A tyrosine on one strand of ADP-ribose pyrophosphatase from Alphaproteobacteria marks the site considered here. Beside it lies a largely nonpolar pocket, flanked by charged side chains, into which a nanobody extends its CDR3 loop. All structures and effects on binding described here are computed; none has been measured.

Target sequence: MGPAVSGSFADSYLGKLRAVIGSRPVLMPGARVIVEDSAGRILLIRRGDMKLWGWPAGSGEIGQSIEDTARQELLEEAGLTAHRLVPVGFSSHPVDDRILYPNGDVLHAFAMIFHCTEWAGEPQADGHESLDVRWFAQDALPEDRTLAVSRTLGALQRYKATGGAFQLI

Starting nanobody: QLQLVESGGGLVQPGGSLRLSCEASGFALSDYENYWYRQAPGKQRELVAFINTYDNTKYADSVKGRFTISRDNAKNTVYLQMNSLRPEDTAIYYCVTGVPKGFHFRSYWGKGTPVTVSS

Predicted complex (target, then binder):
């Protein structure tokens, strides 16, 4: 147990905010990434907290652009370095993007959705937030998945079908 | 590698007291929120108490005034002092440590220690 493992919640943006506002609900900007390979498969992570398949995703920190957030979360959770991120939509559903933490705190995620078809590295879980990382065909999604998987994939499909219309979901 | 080990459970008469301990290894408890949960047979897990990284505490209404959570950072241990125990406090008690991480919640759960309150 050394300083190298001391990246605590208290040091994060959300942790510092909670020190002041307590349990009040917050809006939290973040990023969600759809990585798609040349066969049209998409990349999902096995979430450690839910034991469900979901997208690589996370909240922003002070000093990051939303694109920086997306790159960081993809690298941390899936082991990939994105070469290009295309913004395709934004997710802020008042019910489906609401996160209730075990301590009773509520967070409403406002997430930019990025599409990534160019990256470096091989998919690799971090063993904490992601327990596994796998490719799935878009017509063969895993049954044990978060609601966001289908909603976000639908947004990408409409983005493509409409010639690049930005998707609000 | 990361472990939480609960101890101090057992059989106790109504009105009695127990002190549960949870020793952590592989990380510092003071860097995380620390929780006690319990689960009675056939019921959902419920939060009993927590202590955050700033030593603020919160308790379930059913245990308020009877249970006290505390932390000893030097021993890397969190405690639950349970006084005035009632039969409805019978459950497996779990030590949990965790924090939000991005849009996730990163948590570690102990294996639990059983508490039985009966005459």
């Amino acid at each position: 147990m050394g300083p190298a493992v001391s990246g605590s919640f208290a040091d994060s943006y959300l942790g510092k905010l909670r020190a002041v506002i307590g349990s009040r609900p917050v809006l939290m900007p973040g990023a969600r990434v759809i990585v798609e390979d040349s066969a049209g498969r998409i990349l999902l992570i096995r979430r450690g907290d839910m034991k469900l398949w979901g997208w690589p995703a996370g909240s922003g920190e002070i000093g990051q652009s939303i694109e920086d957030t997306a790159r960081q979360e993809l690298l941390e959770e899936a082991g990939l370095t994105a070469h290009r991120l295309v913004p395709v939509g934004f997710s802020s559903h008042p019910v489906d993007d609401r996160i209730l933490y075990p301590n009773g705190d509520v967070l409403h995620a406002f997430a930019m959705i990025f599409h990534c078809t160019e990256w470096a590295g091989e998919p690799q879980a971090d063993g904490h937030e992601s327990l596994d990382v796998r490719w799935f065909a878009q017509d063969a999604l895993p049954e044990d998945r978060t609601l966001a998987v289908s909603r976000t994939l639908g947004a990408l499909q409409r983005y493509k079908a409409t010639g690049g219309a930005f998707q609000l979901i | 590698q990361l472990q939480l080990v609960e101890s101090g459970g057992g059989l106790v008469q109504p009105g009695g007291s127990l002190r549960l301990s949870c020793e952590a290894s592989g990380f510092a408890l003071s860097d995380y929120e620390n929780y006690w949960y319990r689960q009675a047979p056939g019921k959902q897990r419920e939060l009993v108490a927590f202590i955050n990284t700033y030593d603020n505490t919160k308790y379930a209404d059913s245990v308020k005034g009877r249970f006290t959570i505390s932390r000893d950072n030097a021993k890397n241990t969190v405690y639950l002092q349970m006084n005035s125990l009632r039969p409805e406090d019978t459950a497996i008690y779990y030590c949990v440590t965790g924090v939000p991480k991005g849009f996730h919640f990163r948590s570690y759960w102990g294996k639990g220690t059983p508490v039985t309150v009966s005459s």

Numbering is sequential along each chain, with no antibody scheme, and residues belong to the nanobody unless assigned to the target. At the start, Pro100 and Phe105 of CDR3 rest against the target's Tyr101, while Phe103 occupies the pocket. CDR1 and CDR2 gather around target Asn103, and CDR2 also reaches a target helix.

## Position 103

Tryptophan in place of Phe103 is predicted to be neutral. The phenyl ring lies among target Met28, Gly30, Gly58, Ser59, Ile99, Leu107 and Ala109. The larger indole reaches farther, to target Ala31 and Ala111, and hydrogen-bonds to the backbone of target Met28. The pocket apparently has room to spare, but the added contacts bring no clear gain, and phenylalanine stays.

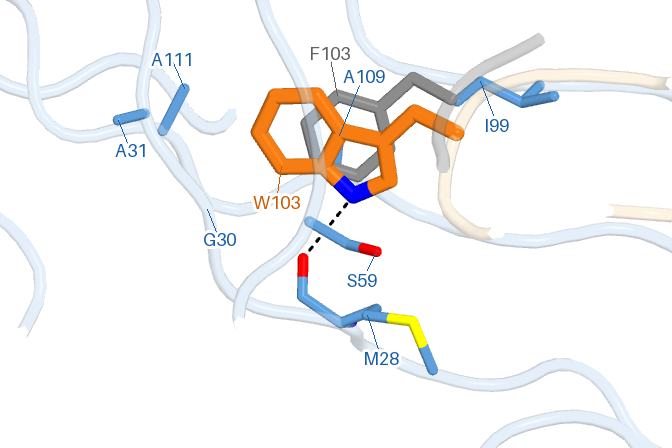
Tryptophan in place of Phe103 near target Met28, Ala31 and Ala111, with the old side chain gray, the new one orange and target residues blue. Here and below, any dashes link polar atoms that lie close in one sampled model; the text goes by what most predictions agree on, which may be fewer bonds.

## Position 104

With serine in place of His104, predicted affinity hardly changes. Histidine lies against target Arg47, Glu77 and Glu129, hydrogen-bonding to Glu77, whereas serine only grazes the surface. A new salt bridge from Lys101 to target Glu129 may offset the loss. Histidine is retained.

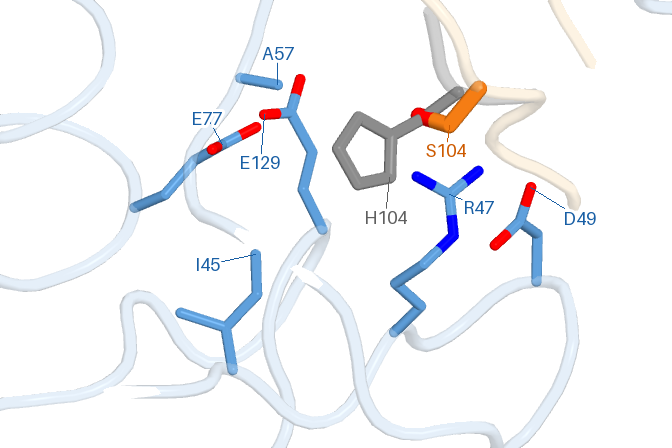
Serine in place of His104, near target Arg47, Glu77 and Glu129.

## Positions 103 and 105

A variant with tyrosine in place of Phe103 and valine in place of Phe105 ranks far worse and is dropped. It cannot be placed reliably on the target. Burying a hydroxyl in the pocket could be costly, as could removing the ring that covers target Tyr101 and Pro102, but these effects cannot be separated.

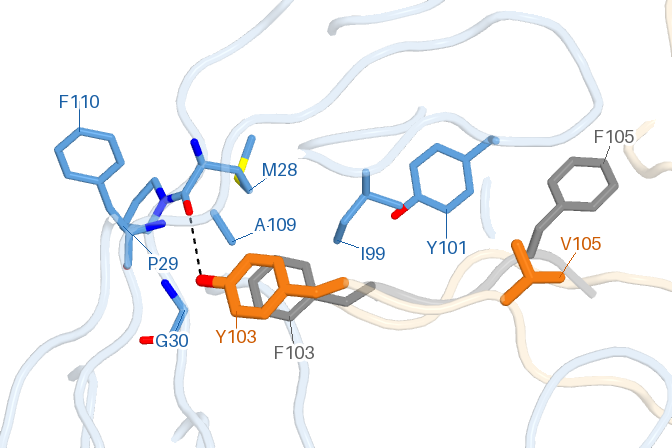
Tyrosine in place of Phe103 and valine in place of Phe105, with target Met28, Ile99 and Tyr101.

## Positions 104 and 106

Predicted affinity falls with phenylalanine in place of His104 and threonine in place of Arg106, so neither is kept. The new geometry is uncertain. Phenylalanine cannot reproduce the hydrogen bond to target Glu77, and threonine may be too short to reach target His128 as arginine does.

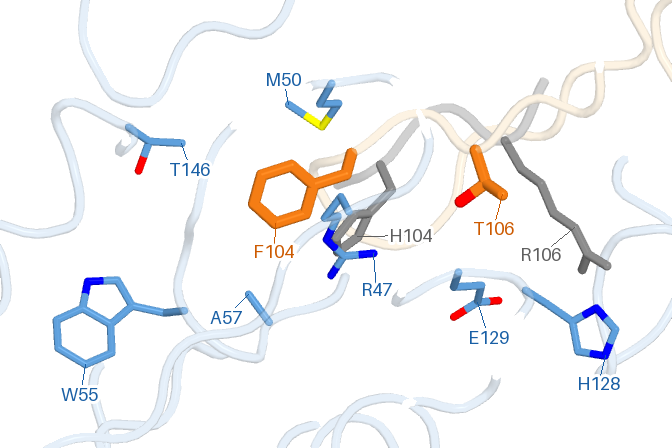
Phenylalanine in place of His104 and threonine in place of Arg106, with target Arg47, His128 and Glu129.

## Position 33

Serine in place of Glu33 is predicted to be deleterious, and the starting design stands. This CDR1 glutamate hydrogen-bonds to target Asn103. A short, uncharged serine may be a poorer partner for that amide, although no dependable model is available to confirm it.

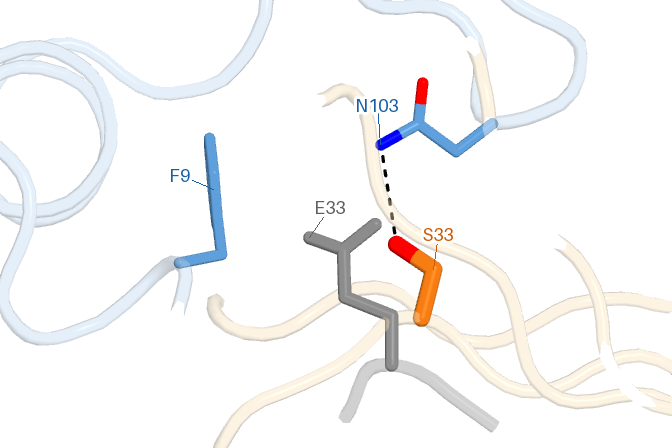
Serine in place of Glu33, near target Phe9 and Asn103.

## Positions 54 and 56

With phenylalanine in place of Tyr54 and arginine in place of Asn56, predicted affinity rises, making this the best design so far. The CDR2 tyrosine touches target Ala19; phenylalanine also meets target Ala10 and Arg18. Arg56 brushes target Gly22, where asparagine makes no lasting contact. Broader nonpolar packing is a plausible cause, though either substitution could contribute.

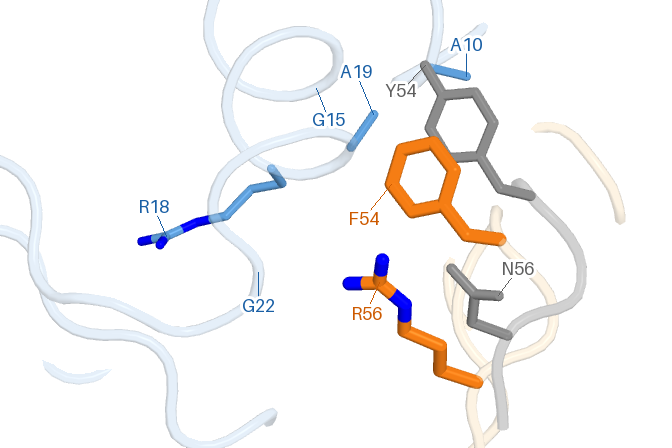
Phenylalanine in place of Tyr54 and arginine in place of Asn56, with target Arg18, Ala19 and Gly22.

## Positions 103 and 106

Threonine in place of Phe103, together with glutamate in place of Arg106, ranks far worse than the best design so far and is discarded. No trustworthy pose emerges. Threonine probably leaves much of the pocket empty, while glutamate would put a negative charge where arginine now forms a salt bridge with target Glu129.

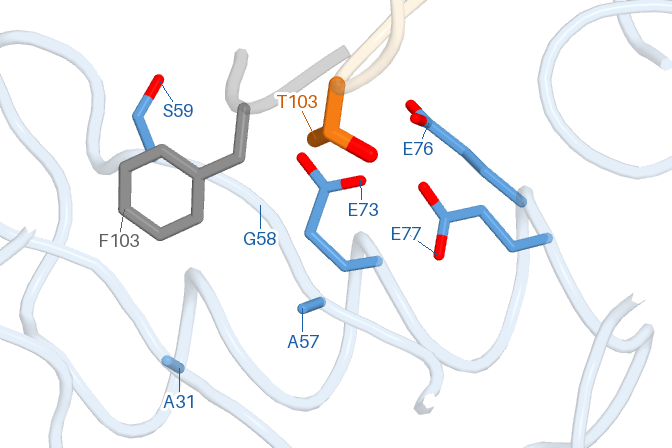
Threonine in place of Phe103, laid onto the earlier design's pose, near target Ala57, Gly58 and Ser59.

## Positions 33 and 52

Aspartate in place of Glu33 with threonine in place of Asn52 is predicted to be beneficial, and both are carried forward. Glutamate hydrogen-bonds to target Asn103 but lies close to the like charge of target Asp105. The shorter aspartate keeps the bond and may ease that repulsion. Thr52 adds a light touch on target Asn103 that asparagine lacks, so the credit may be shared.

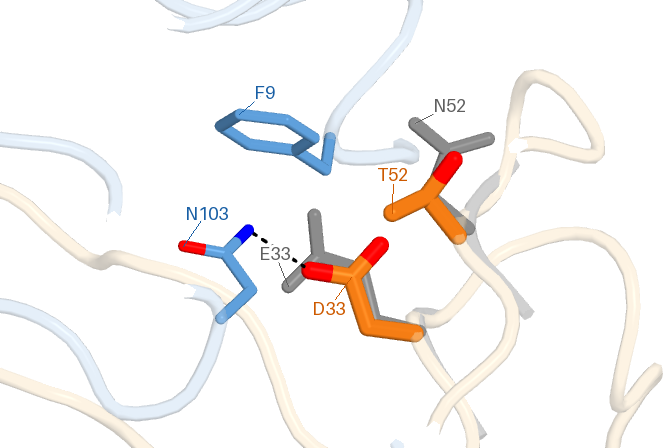
Aspartate in place of Glu33 and threonine in place of Asn52, near target Phe9 and Asn103.

## Positions 50 and 106

Tyrosine in place of Phe50 and leucine in place of Arg106 together lower predicted affinity and are not adopted. Tyrosine keeps the ring contact with target Asn103 and adds a hydrogen bond to its backbone. Leucine gives up contact with target His128 and the salt bridge to target Glu129. Either that loss or the cost of stripping water from the new hydroxyl could be responsible.

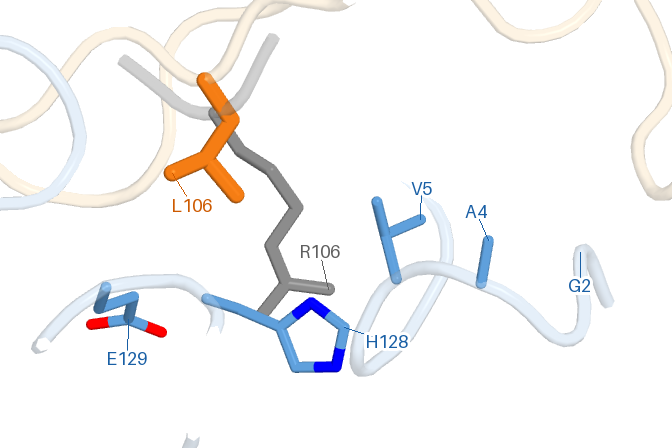
Leucine in place of Arg106, near target His128 and Glu129.

## Positions 101 and 102

The variant with isoleucine in place of Lys101 and tyrosine in place of Gly102 ranks worse and is set aside. Lysine's contact with target Glu129 disappears and the nanobody shifts. Tyr102 enters the pocket, taking target Met28 and Gly30 from Phe103, which suggests that the neighboring rings compete for one space.

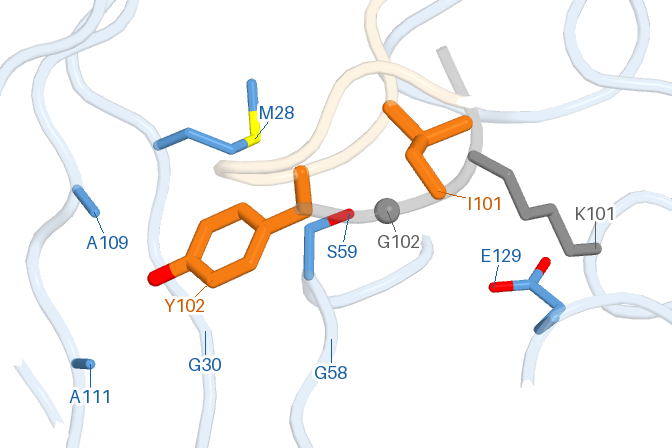
Isoleucine in place of Lys101 and tyrosine in place of Gly102, with target Met28, Gly30 and Glu129.

## Position 53

Valine in place of Thr53 ranks better and joins the best design so far. Threonine skims target Phe9, and valine skims both target Phe9 and Ala10. Exchanging a hydroxyl for a methyl group may suit this nonpolar patch, although such faint contacts explain little.

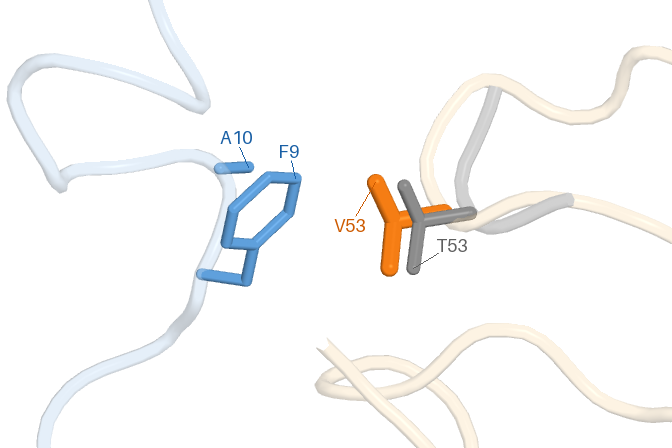
Valine in place of Thr53, beside target Phe9 and Ala10.

## Positions 103 and 106 again

Tryptophan in place of Phe103, now with leucine in place of Arg106, leaves predicted affinity about level, and neither is kept. The indole again touches more of the pocket. Position 106 loses its salt bridge to target Glu129, but Lys101 gains one, so gains and losses may cancel.

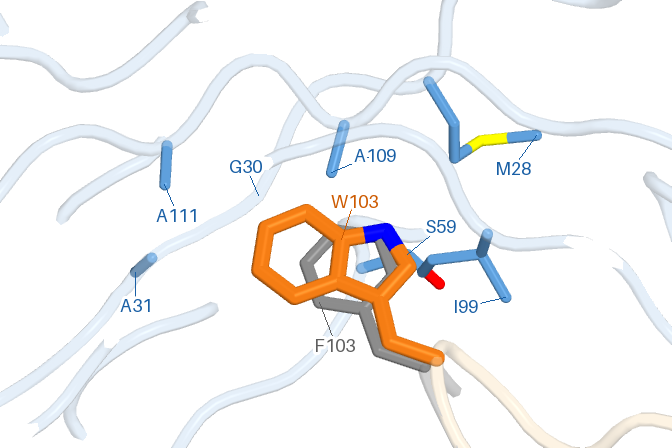
Tryptophan in place of Phe103, among target Met28, Ile99 and Ala111.

## Position 54

Predicted affinity falls with tyrosine in place of Phe54, so phenylalanine remains. Both rings contact target Arg18 and Ala19, and tyrosine even hydrogen-bonds to the backbone of target Gly15. However, CDR3 loses hydrogen bonds to target Arg47 and Glu77, perhaps because accommodating the hydroxyl changes how the nanobody sits. This single substitution supports a role for Phe54 in the earlier paired gain.

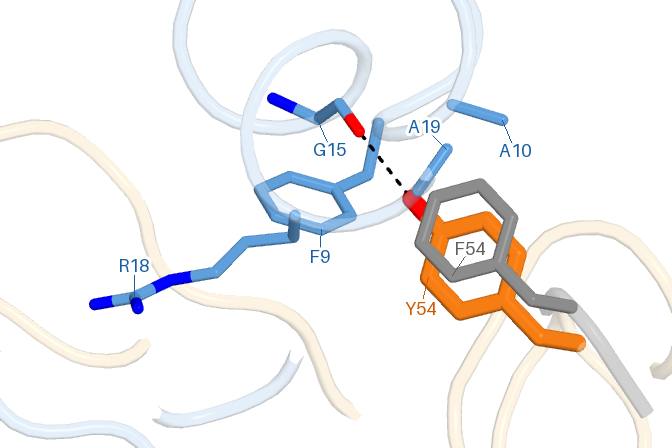
Tyrosine in place of Phe54, beside target Gly15, Arg18 and Ala19.

## Positions 105 and 106

Combining tryptophan in place of Phe105 with alanine in place of Arg106 is predicted to be deleterious, and the pair is dropped. Tryptophan preserves the packing against target Tyr101 and Pro102 and the backbone hydrogen bond to target Asp49. Alanine loses target His128 and Glu129, making it the likelier cause, although the bulkier ring may also disturb the loop.

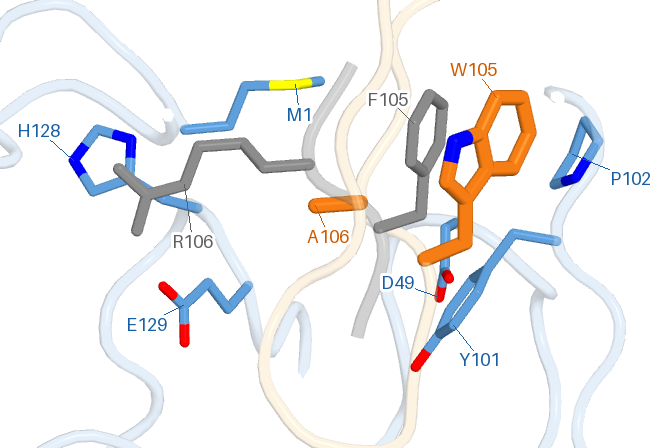
Tryptophan in place of Phe105 and alanine in place of Arg106, with target Tyr101, Pro102 and His128.

## Position 102

Arginine in place of Gly102 ranks far worse, and glycine stays. Glycine makes only glancing contact, whereas arginine forms salt bridges with target Glu73, Glu76 and Glu129. Meanwhile, Phe103 loses its backbone hydrogen bond to target Arg47, and His104 its packing against target Glu77. The new charge pairs apparently cannot repay the cost of desolvating arginine and rearranging the loop.

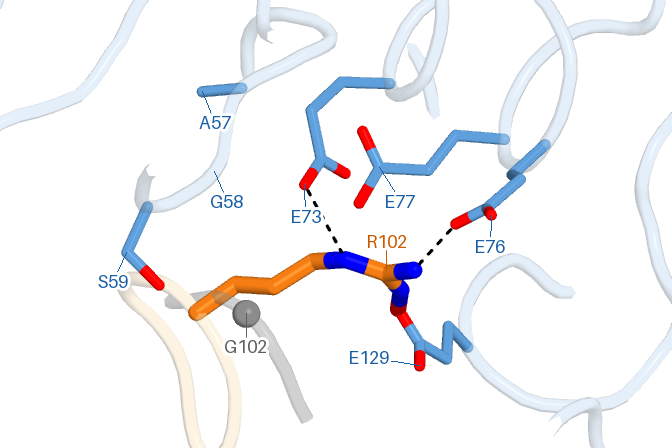
Arginine in place of Gly102, among target Glu73, Glu76 and Glu129.

## Positions 101 and 102 again

With glycine in place of Lys101 and leucine in place of Gly102, predicted affinity falls sharply, and neither is retained. Lysine's salt bridge to target Glu76 vanishes, and leucine intrudes into the pocket as Phe103 loses target Met28 and Gly30. A bulky residue at 102 again seems to crowd its neighbor, though the missing lysine may also matter.

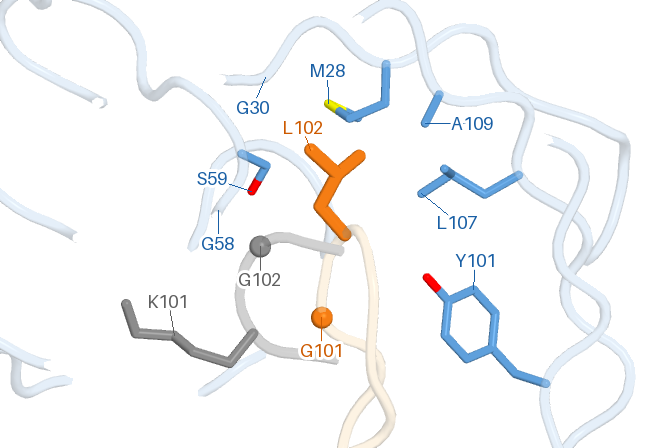
Glycine in place of Lys101 and leucine in place of Gly102, with the old binder laid onto the new pose, near target Met28, Ser59 and Tyr101.

## Position 103 again

Asparagine in place of Phe103 is predicted to be strongly deleterious and is not kept. Of the ring's pocket contacts, only target Ile99 remains, and Phe105 loses its backbone hydrogen bond to target Asp49. A small polar amide seems a poor match for a cavity that accepts phenyl and indole rings.

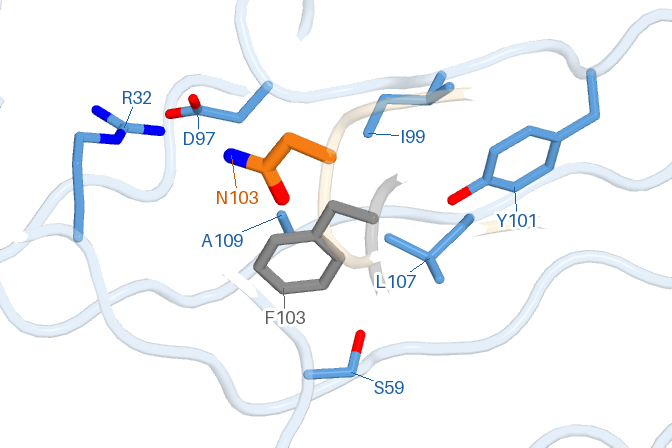
Asparagine in place of Phe103, near target Ile99, Leu107 and Ala109.

## What the target wants

The best design overall carries Asp33, Thr52, Val53, Phe54 and Arg56. It ranks far better than the start, and its interface is modelled with moderate confidence.

Final nanobody: QLQLVESGGGLVQPGGSLRLSCEASGFALSDYDNYWYRQAPGKQRELVAFITVFDRTKYADSVKGRFTISRDNAKNTVYLQMNSLRPEDTAIYYCVTGVPKGFHFRSYWGKGTPVTVSS

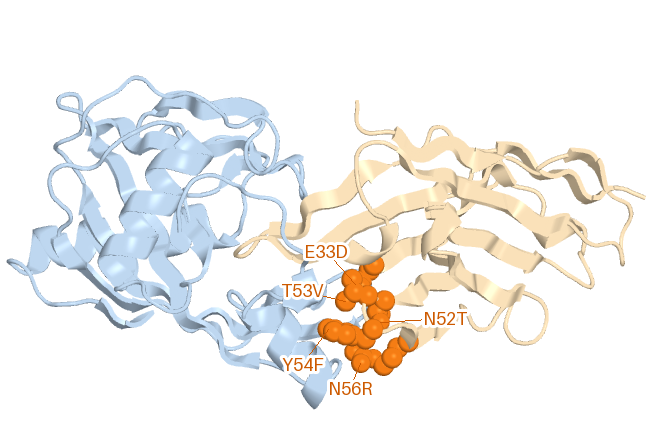
The final complex, with the target pale blue, the binder pale orange and side chains that differ from the start as orange spheres.

The predictions favor a large hydrophobic ring, phenylalanine or tryptophan, at position 103, preceded by glycine. Around this anchor, Phe105 covers target Tyr101 and Pro102, while positive side chains at 101 and 106 pair with target Glu76 and Glu129, although none of these three positions is varied alone. Position 104 tolerates serine as well as histidine.

The predicted gains lie in CDR1 and CDR2: nonpolar valine and phenylalanine at 53 and 54, facing the target's helical surface, and probably a short carboxylate at 33 for target Asn103. Thr52 and Arg56 remain of uncertain individual value. The predictions disfavor small polar residues at 103, bulk at 102, serine at 33 and hydroxyls at 53 or 54, and they do not reward new hydrogen bonds or salt bridges that come at the expense of CDR3's fit.